Antibody variants against a Bacillota GNAT family acetyltransferase

The target is a GNAT family acetyltransferase from Bacillota.

Target sequence (residues cited without a prefix): MIESAKISLNFVKKEPFTGSYKGMRYRLHKGEDEIVTTVWPEPFCYEKTADELKTVKKFELTPEGKEEAVKWLNEEYESHFVRKL

Starting antibody Fv (heavy chain H: and light chain L:, each numbered sequentially): VH: QVELVQSGAEVKKPGESLKISCKGSGYSSLFPLIGWVRQAPGKGLEWMGIIRTDNSLTRYSPSFQGQVTISADKSISTAYLQWSSLKASDTAMYYCATLTLRFLVYAYWGQGTLVTVSS VL: DIALTQPASVSGSPGQSITISCTGTSSEFGEDNYLSWYQQHPGKAPKLMIYDVSERPSGVSNRFSGSKSGNTASLTISGLQAEDEADYYCSSTNARTAITVFGGGTKLTVL

Structure prediction before any mutation:
Amino acid sequence: MIESAKISLNFVKKEPFTGSYKGMRYRLHKGEDEIVTTVWPEPFCYEKTADELKTVKKFELTPEGKEEAVKWLNEEYESHFVRKL
Amino acid sequence: QVELVQSGAEVKKPGESLKISCKGSGYSSLFPLIGWVRQAPGKGLEWMGIIRTDNSLTRYSPSFQGQVTISADKSISTAYLQWSSLKASDTAMYYCATLTLRFLVYAYWGQGTLVTVSS
Amino acid sequence: DIALTQPASVSGSPGQSITISCTGTSSEFGEDNYLSWYQQHPGKAPKLMIYDVSERPSGVSNRFSGSKSGNTASLTISGLQAEDEADYYCSSTNARTAITVFGGGTKLTVL
């Protein structure tokens, strides 16, 4: 489970935050006035992965928006990245 | 249960246009990546390209770039394969399939659409 | 497809084990690629049999196993049965681009 407490909103406001969870890679970065949250499959970084493989959702640039982004990351994991077919 | 249901078989003449469809049901709307695969009579599988149906981003095999158009309508969970001018060499079975995000594998396949092009 | 090389045919008797090979280059078989195997009976759509080199989907018999060594993947079918008679395709999908390549296919005949 990806833990919200380990992701700083203040960091995301300044720089992209990236991580991995069991074959799912993810990135949070500041858009205009929002958190842009992206997931894609391992093993490549954001810049080397084709956009066809990226799922993107935007959240409010607030502490509540960060909580919703992390909830969505965990939902995307369960829906699309579980270890077995 | 995931199902991909393709449109029915087609018999066409060279020069005619054609648009065939692949409609998803079950959880297929949660897997927006649809690939198209051609199989000429007696031949192997050929990857044609893939579309991300939620934003219509598309990537073609070099062999099929400019030869076909892959499109989608996410409101009805449907992907399309389209020719503007069919050739006899387009005679084949055409499959759609979902590409899973984990392991990038074609886990669910439509039943196929047979396209016959002859004069 | 000619990018992944498979034997055109293999055969075996009921109860035997057979192996189907799939050979590519480092561009198809590197750490950048996901490898899978598909079974196709005449007139039917392909069915996923092996993913991620050696994993079986739910519902696929443990008689089917996959492996890879260097630039060669192998599908092994043990305890061969009549219903295993089909065409078999290996496939590689690039994790960077989503570009997929299929092998040329192997016809398995059960004698």
């Amino acid at each position: 489970m990806i833990e919200s407490a380990k992701i700083s909103l203040n960091f995301v406001k300044k720089e992209p935050f990236t991580g991995s969870y069991k074959g799912m890679r993810y990135r949070l970065h500041k858009g205009e006035d929002e958190i842009v949250t992206t997931v894609w499959p391992e093993p490549f970084c954001y810049e080397k992965t084709a956009d066809e493989l990226k799922t993107v959702k935007k959240f409010e640039l607030t502490p509540e928006g960060k909580e919703e982004a992390v909830k969505w990351l965990n939902e995307e994991y369960e829906s699309h990245f579980v270890r077995k077919l | 249960q995931v199902e991909l249901v393709q449109s029915g078989a087609e018999v066409k003449k060279p020069g005619e246009s054609l648009k065939i469809s692949c409609k998803g049901s079950g959880y297929s709307s949660l897997f927006p990546l649809i690939g198209w695969v051609r199989q000429a009579p007696g031949k192997g599988l050929e990857w044609m390209g893939i579309i991300r149906t939620d934003n219509s981003l598309t990537r073609y095999s070099p062999s099929f770039q400019g030869q076909v158009t892959i499109s989608a309508d996410k409101s009805i969970s449907t992907a399309y394969l389209q020719w503007s001018s069919l050739k006899a060499s387009d005679t084949a079975m055409y499959y759609c399939a979902t590409l899973t995000l984990r392991f990038l594998v074609y886990a669910y396949w439509g039943q196929g659409t047979l396209v016959t092009v002859s004069s | 497809d000619i990018a992944l090389t498979q034997p055109a045919s293999v055969s075996g008797s009921p109860g035997q084990s057979i192996t189907i090979s799939c050979t590519g280059t480092s561009s198809e078989f590197g750490e950048d690629n996901y490898l899978s195997w598909y079974q196709q009976h005449p007139g039917k759509a392909p069915k996923l049999m092996i993913y991620d080199v050696s994993e079986r989907p739910s519902g696929v018999s443990n008689r089917f196993s996959g492996s890879k060594s260097g630039n060669t993947a192998s599908l092994t079918i043990s305890g061969l049965q009549a219903e295993d008679e089909a065409d078999y395709y290996c496939s590689s999908t690039n994790a960077r681009t989503a570009i997929t390549v299929f092998g040329g296919g192997t016809k398995l005949t059960v004698l």

All structures and changes in binding described here are computed predictions, not measurements.

The first mutant changes H:Arg52 to Asn in CDR-H2. The arginine hydrogen-bonds to Thr55 and the backbone of Glu52 and Lys54, and rests against Glu52 and Thr55. The mutant is predicted to bind more weakly than the start, which remains the current lead. Asparagine keeps the backbone bonds but seems too short to reach Thr55, and a salt bridge between H:Arg102 and Glu42 also disappears.

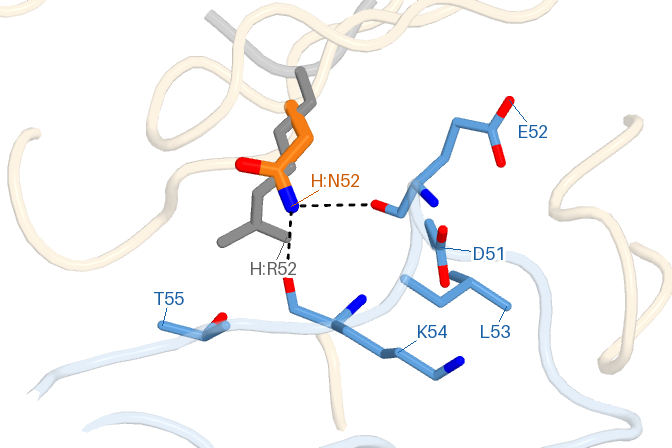
H:Arg52 to Asn beside Asp51 through Thr55, with the old side chain gray, the new one orange and target residues blue. These views use one predicted model apiece and draw its polar contacts as dashes; the description keeps to bonds found in a majority of the models.

In CDR-L1, L:Tyr34 to Ile replaces a residue that hydrogen-bonds to the Glu42 backbone. This mutant comes out behind in the prediction. Isoleucine finds no stable contact here, so the lost bond apparently goes uncompensated.

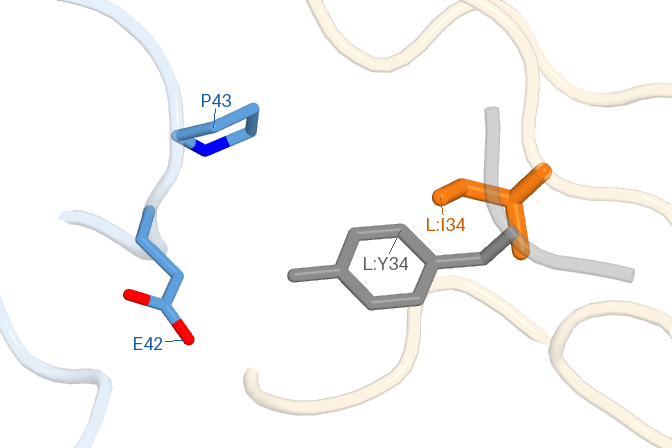
L:Tyr34 to Ile near Glu42 and Pro43.

H:Phe31 to Ser removes a CDR-H1 ring that only grazes Ser79 and His80. Predicted binding is essentially unchanged, and the edit is not kept. Serine still brushes His80, and the ring probably contributes little.

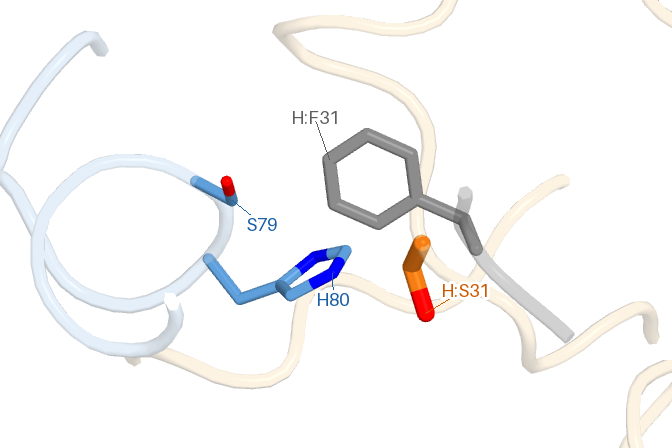
H:Phe31 to Ser near Ser79 and His80.

L:Thr93 to Leu alters a CDR-L3 residue with no lasting target contact. The mutant is predicted to bind more tightly and becomes the current lead. Leucine itself only skims Leu53, but H:Leu104 now meets Pro41 and Leu53, and L:Tyr34 meets Phe44, while L:Arg96 releases Phe44 and Ala50. The benefit may be indirect, arising from better hydrophobic packing by other residues.

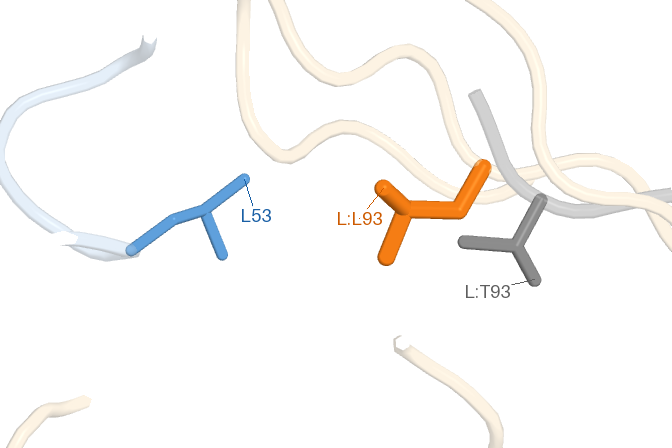
L:Thr93 to Leu near Leu53.

H:Arg52 to Asn is next made on this background, where arginine still bonds to Thr55 and the Glu52 and Lys54 backbone. The result is a much poorer predicted binder. The backbone bonds survive, but the Thr55 bond and the packing against Glu52 are gone, which likely accounts for the drop.

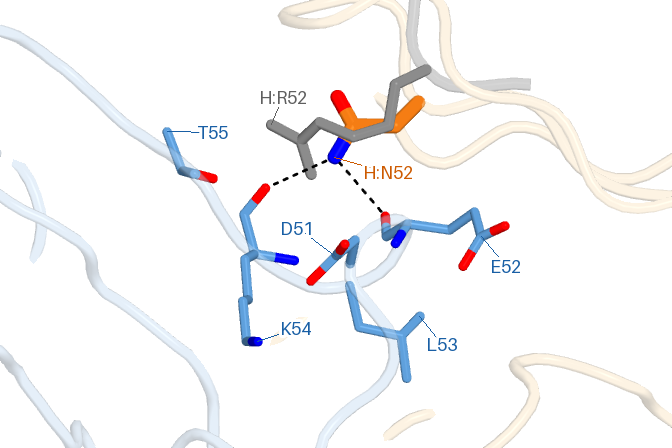
H:Arg52 to Asn beside Glu52, Lys54 and Thr55.

Two CDR-H3 edits come together, H:Leu101 to Glu and H:Tyr108 to Thr. The leucine lies against the helical residues His80 and Phe81, and the tyrosine lightly touches Leu85. The pair is predicted to bind more weakly. Glutamate retains the packing and bonds to Thr55 but sits near Glu76, while threonine loses touch with the target. Charge repulsion is plausible, though neither edit is tested alone.

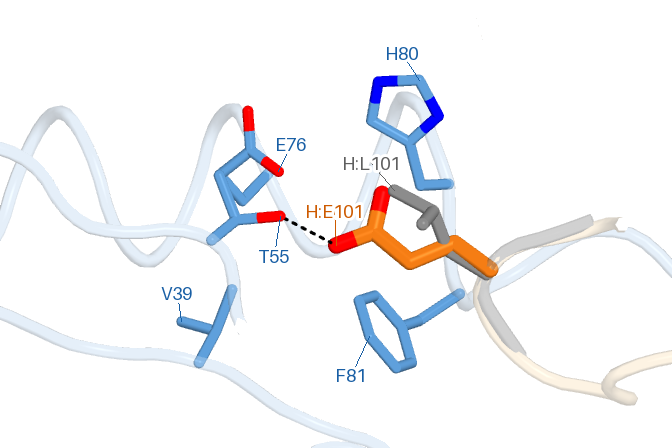
H:Leu101 to Glu among Thr55, Glu76, His80 and Phe81.

H:Leu101 to Lys is then paired with H:Leu104 to Ile, changing the residues that cover His80 and Phe81, and Pro41 and Leu53, respectively. This mutant falls behind the current lead in the prediction. Both positions keep their partners, and lysine adds a Thr55 hydrogen bond and a Glu76 salt bridge, so the contacts do not explain the result. Partly burying a charge, or moving the branch point of the side chain at H:104, may carry a cost.

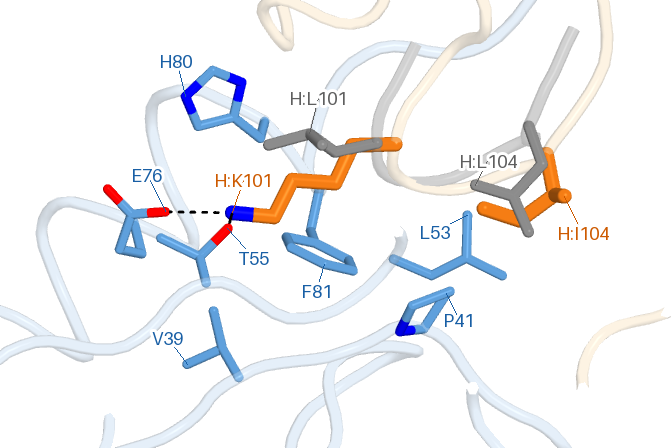
H:Leu101 to Lys and H:Leu104 to Ile among Pro41, Leu53, Glu76, His80 and Phe81.

L:Tyr34 to Ile returns, with the tyrosine now touching Phe44 as well as bonding to the Glu42 backbone. The mutant is a better predicted binder and becomes the current lead. Isoleucine gives up the bond but holds Phe44, which H:Leu104 also reaches, and H:Phe103 gains Lys84. Only L:Leu93 distinguishes this mutant from the earlier one, suggesting that it creates a hydrophobic setting in which isoleucine fits.

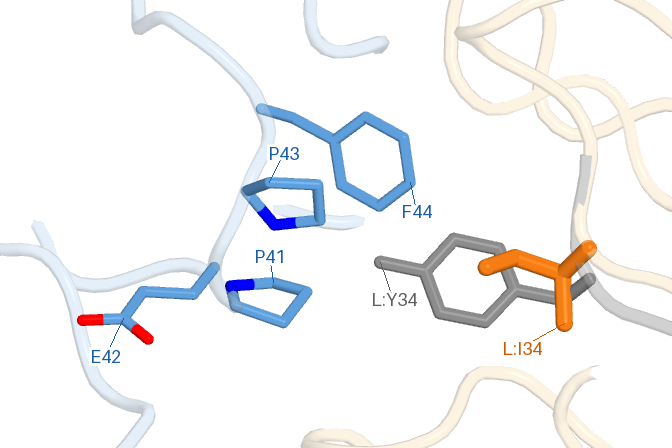
L:Tyr34 to Ile beside Pro41 through Phe44.

The next mutant combines H:Arg52 to Gln, at the contact with Glu52, Lys54 and Thr55, and H:Val105 to Glu, at a faint CDR-H3 contact with Leu85. It is predicted to bind far more weakly. The complex cannot be modelled reliably, leaving no basis for blaming a particular edit or contact.

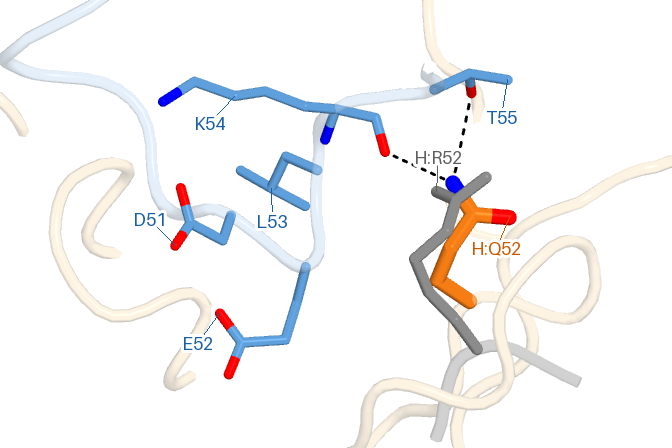
H:Arg52 to Gln with Asp51 through Thr55.

L:Ile34 to Tyr is made together with L:Ala98 to Val. The isoleucine sits against Phe44, and the CDR-L3 alanine against Glu52 and Leu53. The pair comes out far behind in the prediction. Valine keeps alanine's partners and tyrosine regains the Glu42 bond, but neither L:Tyr34 nor H:Leu104 contacts Phe44. Uncovering that ring is a likely cause, although valine's share is unknown.

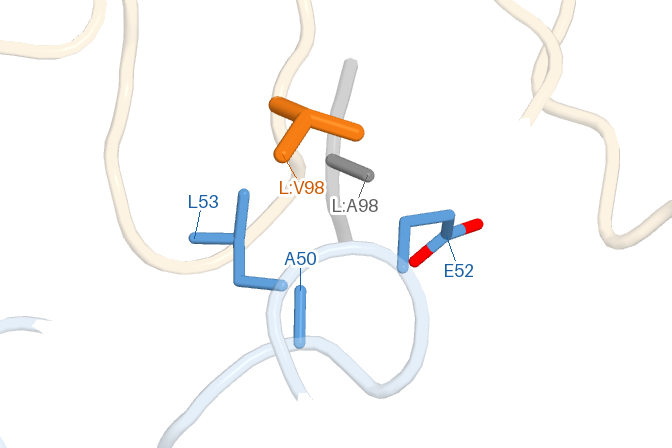
L:Ala98 to Val near Ala50, Glu52 and Leu53.

H:Arg59 to Asn and L:Arg96 to Trp replace a CDR-H2 arginine salt-bridged to Glu52 and a CDR-L3 arginine lying against the like-charged Lys48. The mutant is a much poorer predicted binder. No trustworthy binding geometry emerges, so the missing charge at H:59 and the bulk of tryptophan remain only possible explanations.

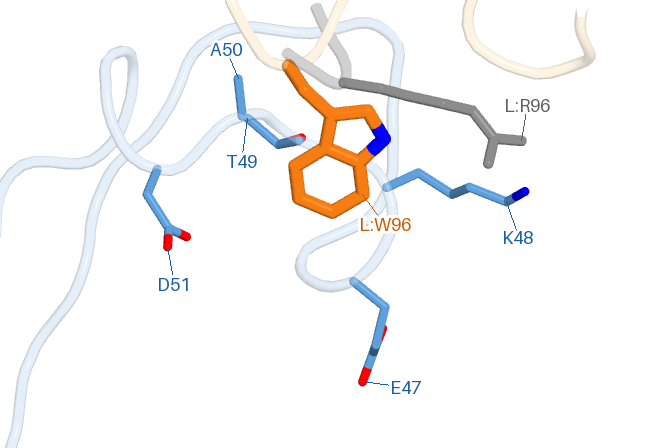
L:Arg96 to Trp with Glu47 through Asp51.

In CDR-L2, L:Arg56 to Asn shortens a residue in marginal contact with Leu85. The prediction is about level, and the current lead stays. Asparagine is equally peripheral, consistent with a position of little influence.

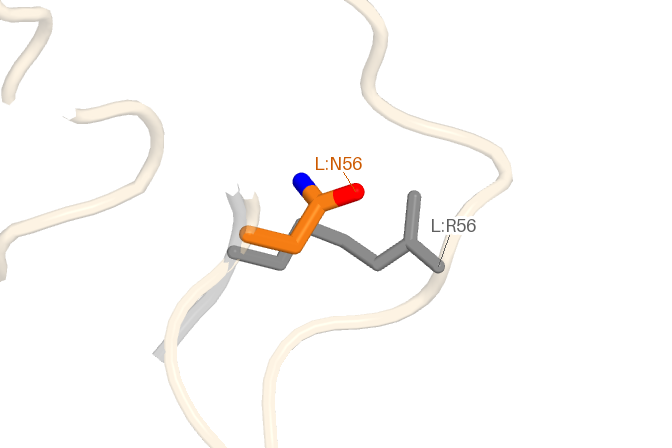
L:Arg56 to Asn, with no target residue close enough to draw.

L:Asp32 to Leu changes a CDR-L1 residue that just reaches Phe44. The mutant is predicted to bind more weakly. Leucine settles against Phe44, but L:Ile34 and H:Leu104 both lose it, and H:Arg102 trades its Phe81 backbone bond for a Glu42 salt bridge. The new hydrophobic contact seems to displace better ones.

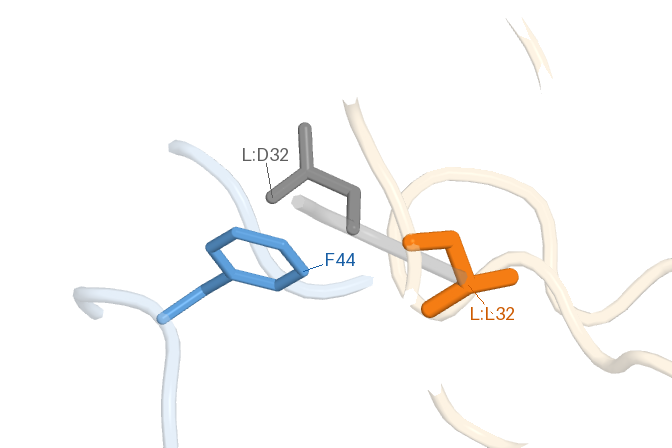
L:Asp32 to Leu beside Phe44.

H:Pro32 to Leu is combined with H:Arg52 to Asn. The CDR-H1 proline grazes His80, and the arginine engages Glu52, Lys54 and Thr55. This mutant comes out ahead in the prediction and becomes the current lead. Asparagine again keeps the backbone bonds and leaves Thr55, but leucine now lies against both Thr55 and His80. Nearby, H:Tyr27 gains Arg83 and H:Ser29 bonds to the Ser79 backbone, while H:Leu30 loses its bond to His80. Since asparagine alone is unfavorable in earlier predictions, the edits may be complementary, with leucine filling space that arginine vacates; leucine alone is untested.

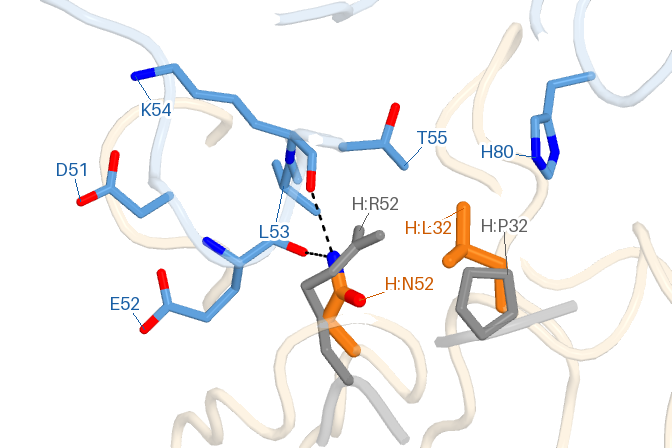
H:Arg52 to Asn and H:Pro32 to Leu near Glu52, Lys54, Thr55 and His80.

H:Leu32 to Ile and H:Leu104 to Val alter the leucine spanning Thr55 and His80 and the one touching Pro41, Phe44 and Leu53. The mutant is predicted to bind far more weakly. Isoleucine misses Thr55, valine misses Phe44, and H:Ser29 leaves Ser79. These beta-branched residues probably lack leucine's reach, though their effects cannot be separated.

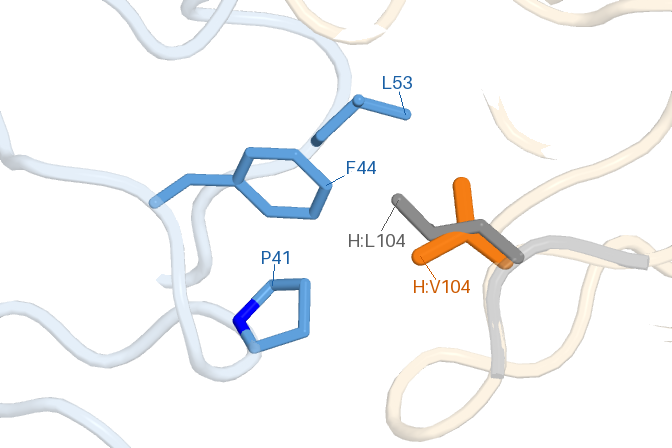
H:Leu104 to Val among Pro41, Phe44 and Leu53.

H:Arg102 to Ser accompanies L:Pro57 to Asn. The CDR-H3 arginine rests on Phe81 and bonds to its backbone, and the CDR-L2 proline lies against Leu85. The pair is a poorer predicted binder. Serine still touches Phe81 but bonds to the His80 backbone instead, and asparagine scarcely reaches Leu85. Either change could be responsible.

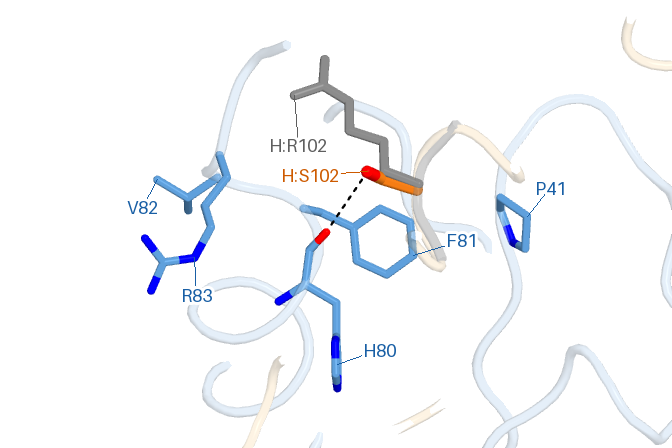
H:Arg102 to Ser near Pro41 and His80 through Arg83.

H:Arg102 to Trp changes the same partner of Phe81 on its own. It comes out far behind in the prediction. Tryptophan contacts Phe81 and Arg83 without the backbone bond, while H:Tyr27 and H:Leu30 lose Arg83 and H:Leu32 loses Thr55. The large ring may crowd CDR-H1 away from the target.

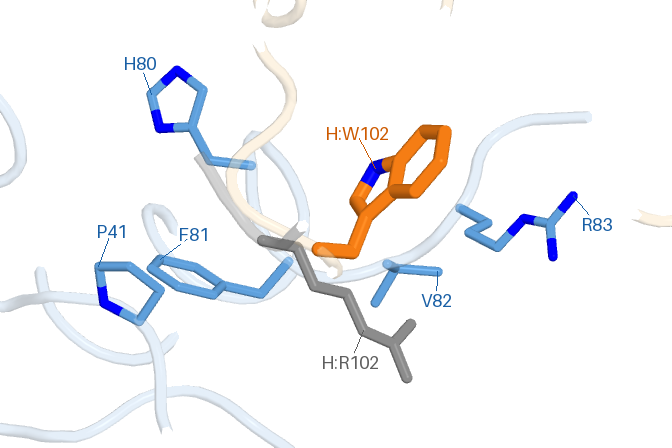
H:Arg102 to Trp near His80, Phe81 and Arg83.

L:Ile34 to Tyr, now as a single edit, replaces the isoleucine on Phe44. The mutant is predicted to bind much more weakly. Tyrosine bonds to the Glu42 backbone and touches Phe44, but H:Leu104 loses that ring. With L:Leu93 present, shared packing around Phe44 appears to be worth more than the hydrogen bond.

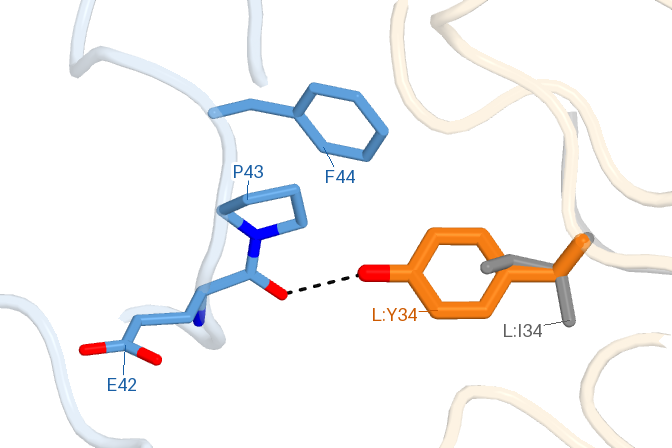
L:Ile34 to Tyr beside Glu42, Pro43 and Phe44.

The best design overall carries H:Pro32 to Leu, H:Arg52 to Asn, L:Tyr34 to Ile and L:Thr93 to Leu. It is predicted to bind far more tightly than the start, and its interface is modelled with confidence.

Its sequence is: VH: QVELVQSGAEVKKPGESLKISCKGSGYSSLFLLIGWVRQAPGKGLEWMGIINTDNSLTRYSPSFQGQVTISADKSISTAYLQWSSLKASDTAMYYCATLTLRFLVYAYWGQGTLVTVSS VL: DIALTQPASVSGSPGQSITISCTGTSSEFGEDNILSWYQQHPGKAPKLMIYDVSERPSGVSNRFSGSKSGNTASLTISGLQAEDEADYYCSSLNARTAITVFGGGTKLTVL

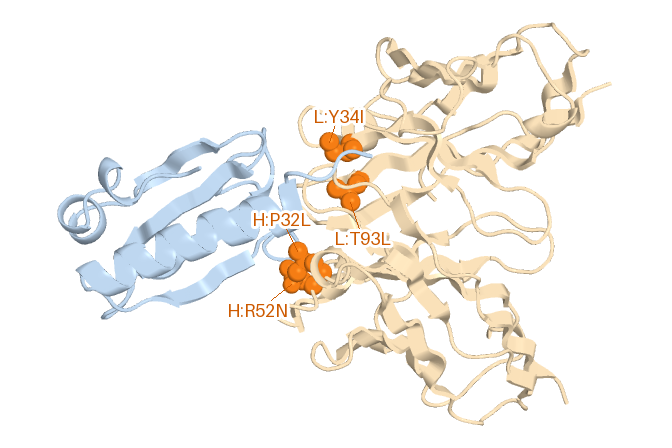
The final complex, with the target pale blue, the binder pale orange and side chains that differ from the start as orange spheres.

Against this target, the predictions favor aliphatic side chains around Pro41, Phe44 and Leu53, namely H:Leu104 and L:Ile34, the latter preferred over tyrosine only alongside L:Leu93. At His80 and Phe81 they favor uncharged packing from H:Leu101 and H:Leu32, with H:Arg102 bonding to the backbone. The loop around Glu52 suits polar partners: H:Arg59 supplies a salt bridge and H:Asn52 supplies backbone hydrogen bonds, although asparagine comes out ahead only when H:Leu32 covers Thr55. L:Tyr51, L:Pro57, L:Ser58 and H:Phe103 complete the modelled interface at Leu85, while H:31 and L:56 tolerate the smaller polar residues tried.

The predictions disfavor tryptophan at H:102 and edits that pull H:Leu104 off Phe44. On the less certain evidence of paired edits, they also disfavor a charge at H:101, beta-branched residues at H:32 and H:104, and removal of H:Arg59. An added hydrogen bond or hydrophobic contact is best judged by what it does to the packing of its neighbors.